# Mutating a helical minibinder against a YceI family protein

The target is a YceI family protein from *Pareuzebyella sediminis*: MEKLTTIFLTSVTGLLMTFNVAVAQNNNIQTHISYQVNMGPVYPINGDNYQIMGKVTFNDETNALEDISFDVPLNSFNGQNAGYLAWVANSWNNPNMEFTSNSIMDKGDGKLIIKGDLKLRRRFSSIKINMERRDIDNKIVLEGDFTLNTNDFFIVPPSNTLVPTWIPFRLTLVFDKPSKNDKQISLY

The starting design is a 68-residue minibinder: SAQLLRQFNEMNRLTAEMARAERERGVSPDVAARWAEVSERALALYGRDPAGMEEALREAREILRSLE

Folding the sequences together gives this model.
């Protein structure tokens, strides 16, 4: 496999540059995801989740994020009517909402456009997440928004006239920046 | 309608209580399977069959009481 020799040399150079994986941590600025929507004109549905787990692949040479993923345990939302998402997704059969990035575009000034696949109720939908990256001390903070369209996952919402099919989420992921003293990425 | 709003609120409250029970104590596979069935049935009935929805809510309350 002489193509393999050429690929191997390119890959070795890439591997020397490549990646630390960091798992999101709960510190003073906390990793979490939240949503808020109203049923009818005045009845709030909101949830906050601090059990979300995020992962990034970080390139030390370029200071770039190469991949982003997160898992949201649906039974870990708290708030007013916070059972809504667990009910409509049937969280006991489908325990997590999961995201995996396919591409990350750096727009400059800390702004990122992240495209990837959102998995919910055994279905996938391509979504775009606009995030802002801030490096604070030894941490990377990502803050972003996305909208879940329940139709993409064959979730029939209870009453389209009372509860919208779109659920807006706000997302904060906090990672420790890899250092030379981090022996290596722990597999999480 | 007041009935629709009440049924919605109760289902969400019971779902949150069941989720808390799972997080804090765990639940048996039999209880989880029963809840999953009731939860899917409630979703199918809500806004379409108020009497059927009341029955689903009663069953959900019974499951939660069995965990006390």
């Amino acid at each position: 496999m002489e193509k393999l020799t050429t690929i191997f040399l390119t890959s070795v150079t890439g591997l020397l540059m490549t990646f630390n994986v960091a798992v999101a941590q709960n510190n003073n600025i906390q990793t979490h995801i939240s949503y808020q929507v109203n049923m009818g004109p005045v009845y709030p549905i909101n949830g906050d989740n601090y059990q979300i787990m995020g992962k990034v692949t970080f390139n030390d040479e370029t200071n770039a994020l190469e991949d982003i993923s997160f898992d949201v345990p649906l039974n870990s939302f708290n708030g007013q009517n916070a059972g809504y998402l667990a009910w409509v997704a049937n969280s006991w059969n489908n325990p997590n909402m999961e995201f995996t990035s396919n591409s990350i575009m750096d727009k400059g000034d800390g702004k990122l456009i992240i495209k990837g696949d959102l998995k919910l109720r055994r279905r996938f939908s391509s979504i775009k997440i606009n995030m802002e990256r801030r490096d604070i001390d030894n941490k990377i903070v990502l803050e972003g928004d996305f909208t879940l369209n329940t139709n993409d996952f064959f979730i029939v919402p209870p009453s389209n006239t009372l509860v919208p099919t779109w659920i807006p989420f706000r997302l904060t992921l906090v990672f420790d920046k890899p250092s030379k003293n981090d022996k290596q990425i722990s597999l999480y | 309608s007041a009935q629709l709003l009440r049924q919605f609120n109760e289902m969400n409250r019971l779902t949150a209580e069941m989720a808390r029970a799972e997080r804090e104590r765990g639940v048996s596979p039999d209880v989880a399977a029963r809840w999953a069935e009731v939860s899917e049935r409630a979703l199918a009935l809500y806004g379409r069959d108020p009497a059927g929805m009341e029955e689903a809510l009663r069953e959900a309350r019974e499951i939660l009481r069995s965990l006390e």

The site centres on the target's helical residues G83 to N93. Target W87 lies against all three binder helices, and W92 against the first two. Strand residues M39, Y43 and I45 meet the start of binder helix 1, while N75, N78, N90 and R121 offer polar partners. Every structure and binding outcome here comes from computation, with nothing measured.

## Y46→L

Binder Y46 sits in the loop after helix 2, against target W87. The leucine variant probably binds less strongly. L46 touches P158 instead, and binder M53 also leaves W87, suggesting that the aromatic ring helps enclose that tryptophan. We keep the starting design.

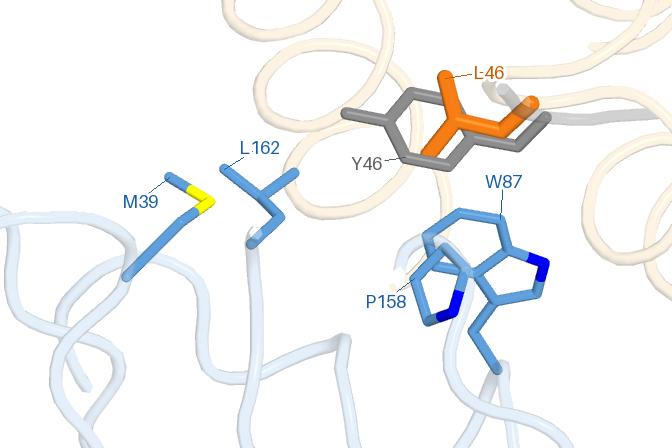
Y46→L near target W87 and P158, with the old side chain gray, the new one orange and target residues blue. Dashes in these pictures mark polar contacts in a single prediction; the discussion ignores those that don't recur across predictions.

## E22→R

Binder E22, on helix 1, only grazes target N75 and W92. With arginine here, the modelled complex seems more loosely bound. R22 lies against W92, but neighbouring binder R23 loses target S76. Adjacent positive charges may be unfavourable, though the contacts give no firm explanation.

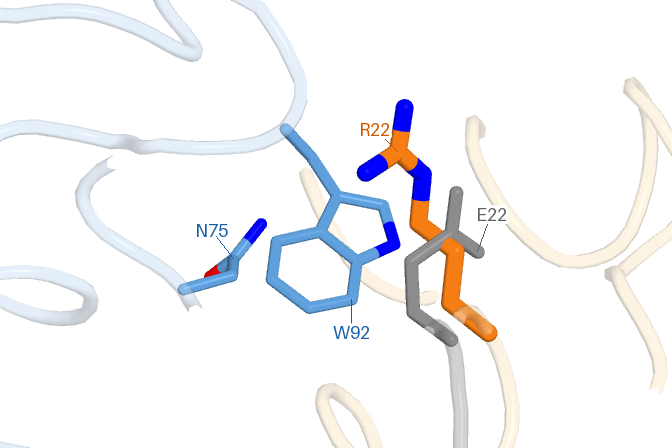
E22→R beside target N75 and W92.

## T15→I

Binder T15, midway along helix 1, nestles among target G83, A86, W87 and W92. The predicted effect of isoleucine on binding is negative. I15 retains only G83 and W87, so the larger branched side chain probably fits this niche less well.

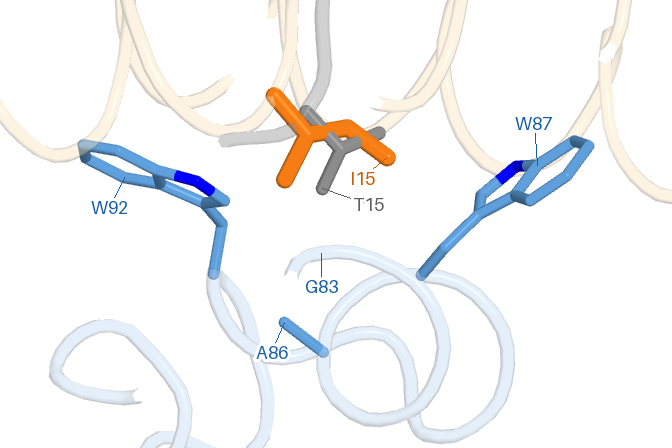
T15→I among target G83, A86, W87 and W92.

## A19→R

One turn along, binder A19 rests on target N75 and W92. Arginine sharply worsens the predicted affinity. It touches the same residues, while binder R23 again loses S76. I suspect a long, charged side chain crowds a space suited to a methyl group.

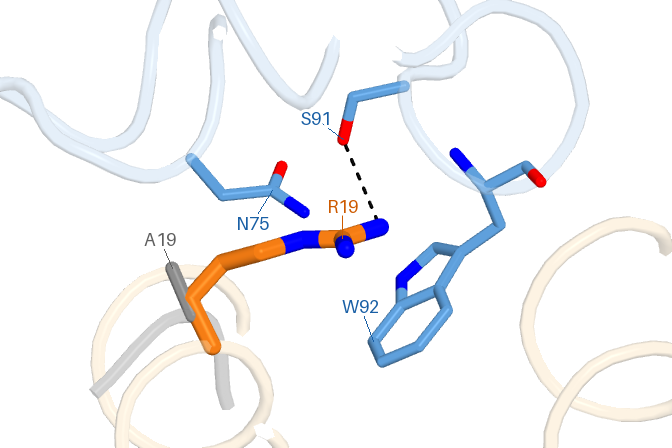
A19→R with target N75, S91 and W92.

## A42→M

Binder A42, on helix 2, touches target W87. Methionine here is predicted to impair binding greatly. M42 still meets W87 and finds no new partner, so the likely problem is extra bulk where the helix already approaches the ring closely.

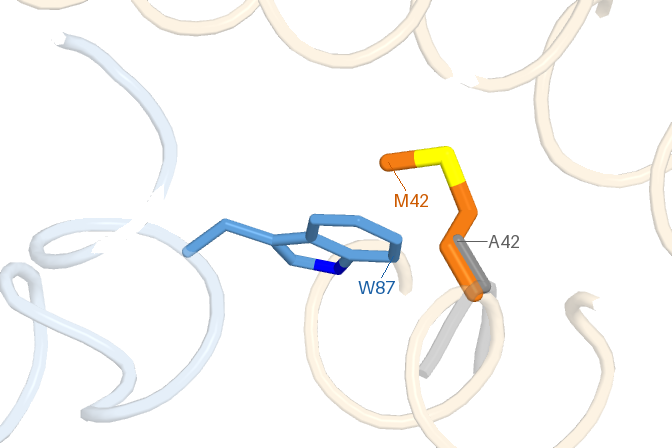
A42→M against target W87.

## N12→E, A16→I and E22→D

On binder helix 1, N12 contacts target N81 and Y84 and hydrogen-bonds to the Y84 backbone. A16 brushes G83, and E22 brushes N75 and W92. The triple variant probably binds far less strongly. E12 bonds to the A82 and G83 backbone instead, I16 meets G83, and D22 meets W92. These reasonable-looking contacts do not explain the drop, and we cannot assign it to one mutation.

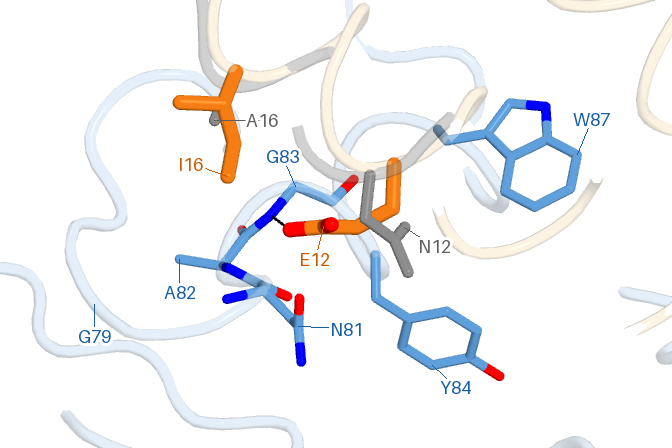
N12→E and A16→I near target N81, A82, G83 and Y84.

## M11→W

Binder M11 lies against target W87 from helix 1. With tryptophan, the modelled complex seems much more loosely bound. W11 keeps that contact, but binder T15 loses both A86 and W87. The rigid indole may disturb packing that flexible methionine accommodates.

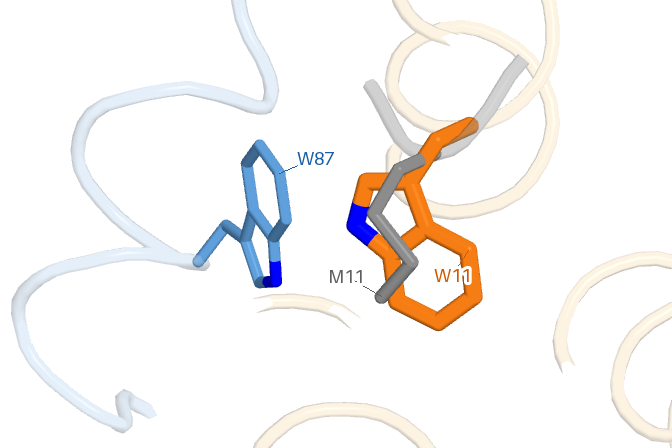
M11→W against target W87.

## N9→F

Binder N9, early in helix 1, touches and hydrogen-bonds to target Y43. The binding outlook for phenylalanine is positive in the model. F9 gives up the hydrogen bond, stays against Y43 and reaches N81. A broad ring plausibly covers this surface better than a small amide. This variant becomes the working design.

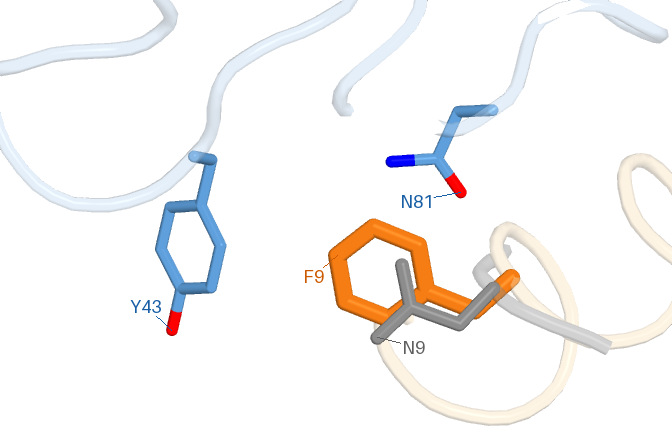
N9→F beside target Y43 and N81.

## A32→F

Binder A32, on helix 2, makes only glancing contact with target W92. Predicted affinity falls steeply with phenylalanine. F32 does engage W92, but binder A36 loses its backbone hydrogen bond to N90, and binder L5 loses Y43. Accommodating the ring may shift the whole binder.

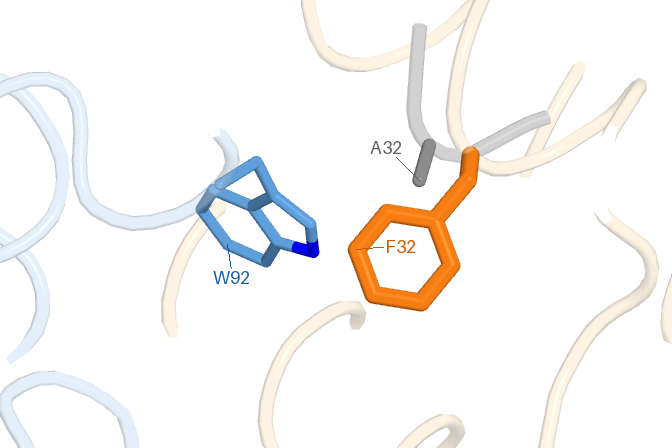
A32→F beside target W92.

## A36→S

Binder A36, on helix 2, hydrogen-bonds through its backbone to target N90. Serine makes little difference to predicted binding. S36 bonds to N90 and N93, perhaps merely replacing bonds those groups would make with water. The working design keeps alanine.

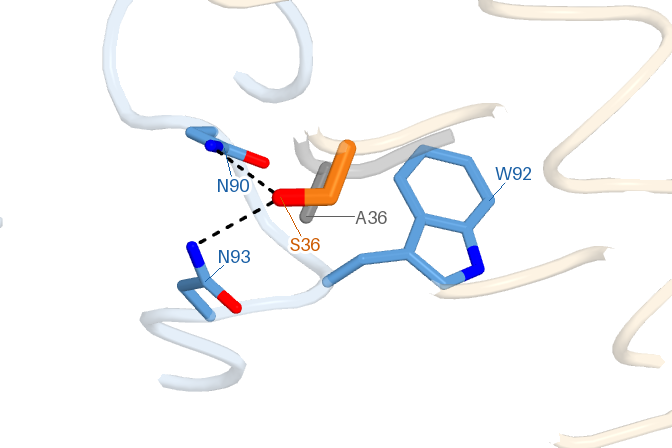
A36→S with target N90, W92 and N93.

## A19→W, A36→K and L43→F

Binder A19 touches target N75 and W92, A36 bonds to N90, and L43, late in helix 2, rests on W87 and V88. This variant probably binds much less strongly. The model cannot place it reliably, so there are no new contacts to interpret. Bulk at 19 is a suspect, given the arginine result, but this candidate cannot separate the mutations.

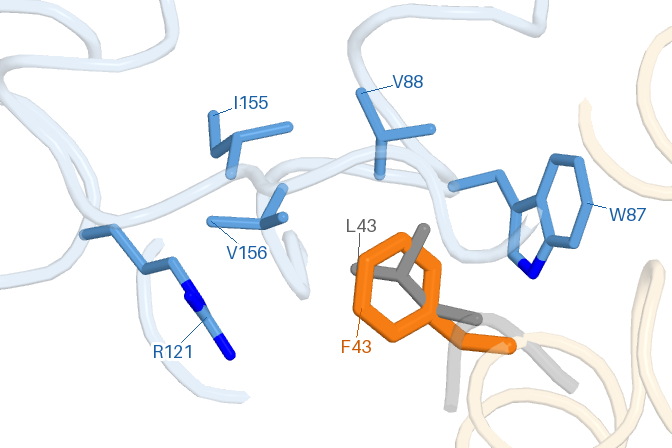
L43→F near target W87, V88, I155 and V156.

## L4→W, A19→V and E40→K

Binder L4 skims target N160 and T161, and A19 sits on N75 and W92. Binder E40, on helix 2, hydrogen-bonds to N90 and forms a salt bridge with R121. With these mutations, the modelled complex seems far more loosely bound. W4 finds no stable partner, V19 keeps alanine's partners, and K40 only grazes N90 and N93. Losing the salt bridge is a plausible cause, though the other mutations may contribute.

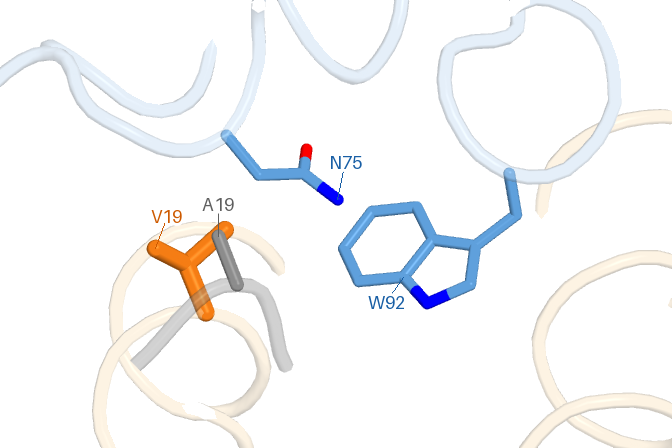
A19→V beside target N75 and W92.

## A16→E

Binder A16, on helix 1, lies just within reach of target G83. The predicted effect of glutamate is roughly neutral. E16 contacts A82 and G83 and hydrogen-bonds to their backbone, but the cost of desolvating a carboxylate may cancel the gain. Alanine stays.

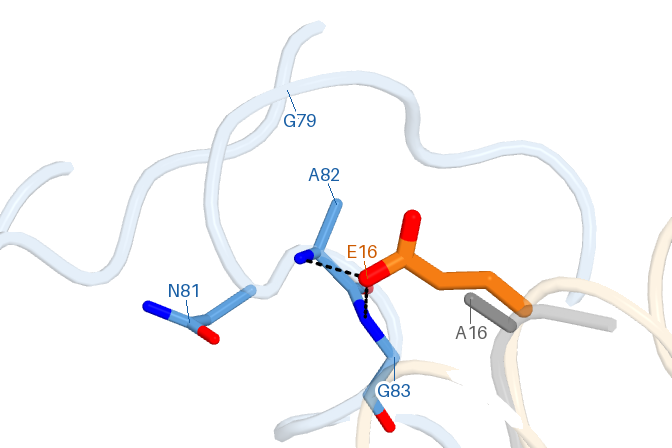
A16→E near target N81, A82 and G83.

## F9→L, A36→L and A42→I

Binder F9 covers target Y43 and N81, A36 bonds to N90, and A42 touches W87. Together these mutations greatly lower the predicted affinity, and no trustworthy binding arrangement emerges. Crowding at 42 would agree with the methionine result, but losing the ring at 9 or enlarging 36 could also matter.

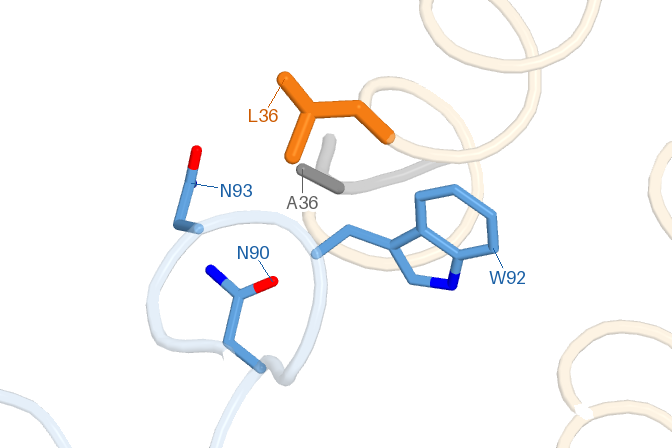
A36→L near target N90, W92 and N93.

## L5→I, N12→V and L43→F

Binder L5 touches target Y43, N12 contacts N81 and bonds to the Y84 backbone, and L43 rests on W87 and V88. This combination is predicted to improve binding. I5 stays on Y43, while V12 trades the hydrogen bond for packing against N81, G83, Y84 and W87. F43 keeps leucine's partners and extends to I155, V156 and P157. Binder F9 also gains M39 and I45, and binder R48 bonds to the V156 backbone.

Broader nonpolar coverage is the likely reason, although no single mutation can take the credit. L43→F also appeared in an earlier candidate that fared poorly, which shows how little a combination says about its parts. All three mutations enter the working design.

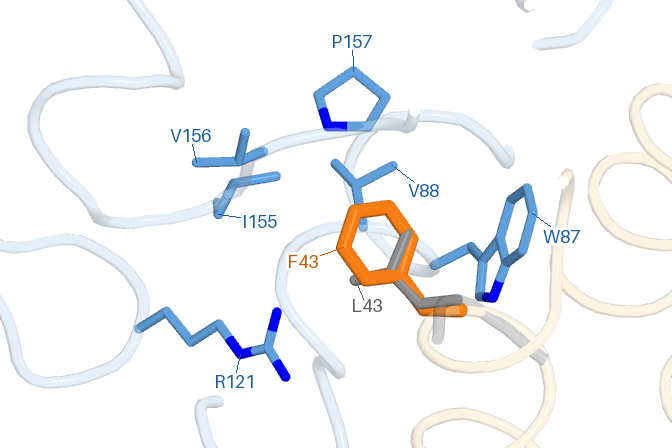
L43→F with target W87, V88, I155, V156 and P157.

## The resulting design

The best design carries L5→I, N9→F, N12→V and L43→F: SAQLIRQFFEMVRLTAEMARAERERGVSPDVAARWAEVSERAFALYGRDPAGMEEALREAREILRSLE

It is predicted to bind better than the start, and its interface is modelled with confidence.

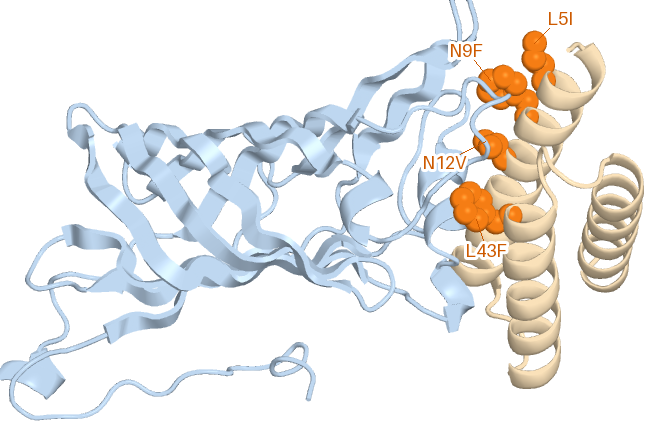
The whole complex, with the target pale blue, the binder pale orange and side chains that differ from the start as orange spheres.

## What this target wants

The predictions favor a close, largely nonpolar fit around target W87, supplied by binder F8, M11, V12, T15, A42, F43, Y46 and M53. Within that shell they prefer methionine to tryptophan at 11, threonine to isoleucine at 15, and tyrosine to leucine at 46. The clearest gain comes from an aromatic at binder 9, against target Y43. Valine at 12 and phenylalanine at 43, which reaches the target's I155–P157 loop, are supported only as a group with I5.

Binder M18 and W35 cover target W92, while R23 bonds to N75 and N78 and E40 pairs with R121. These are sensible to retain, though none is tested alone.

The predictions argue against bulk at binder 19, 32 and 42, where alanine fares best, and against arginine at 22. Extra hydrogen bonds from 16 or 36 are tolerated but bring no clear computed gain.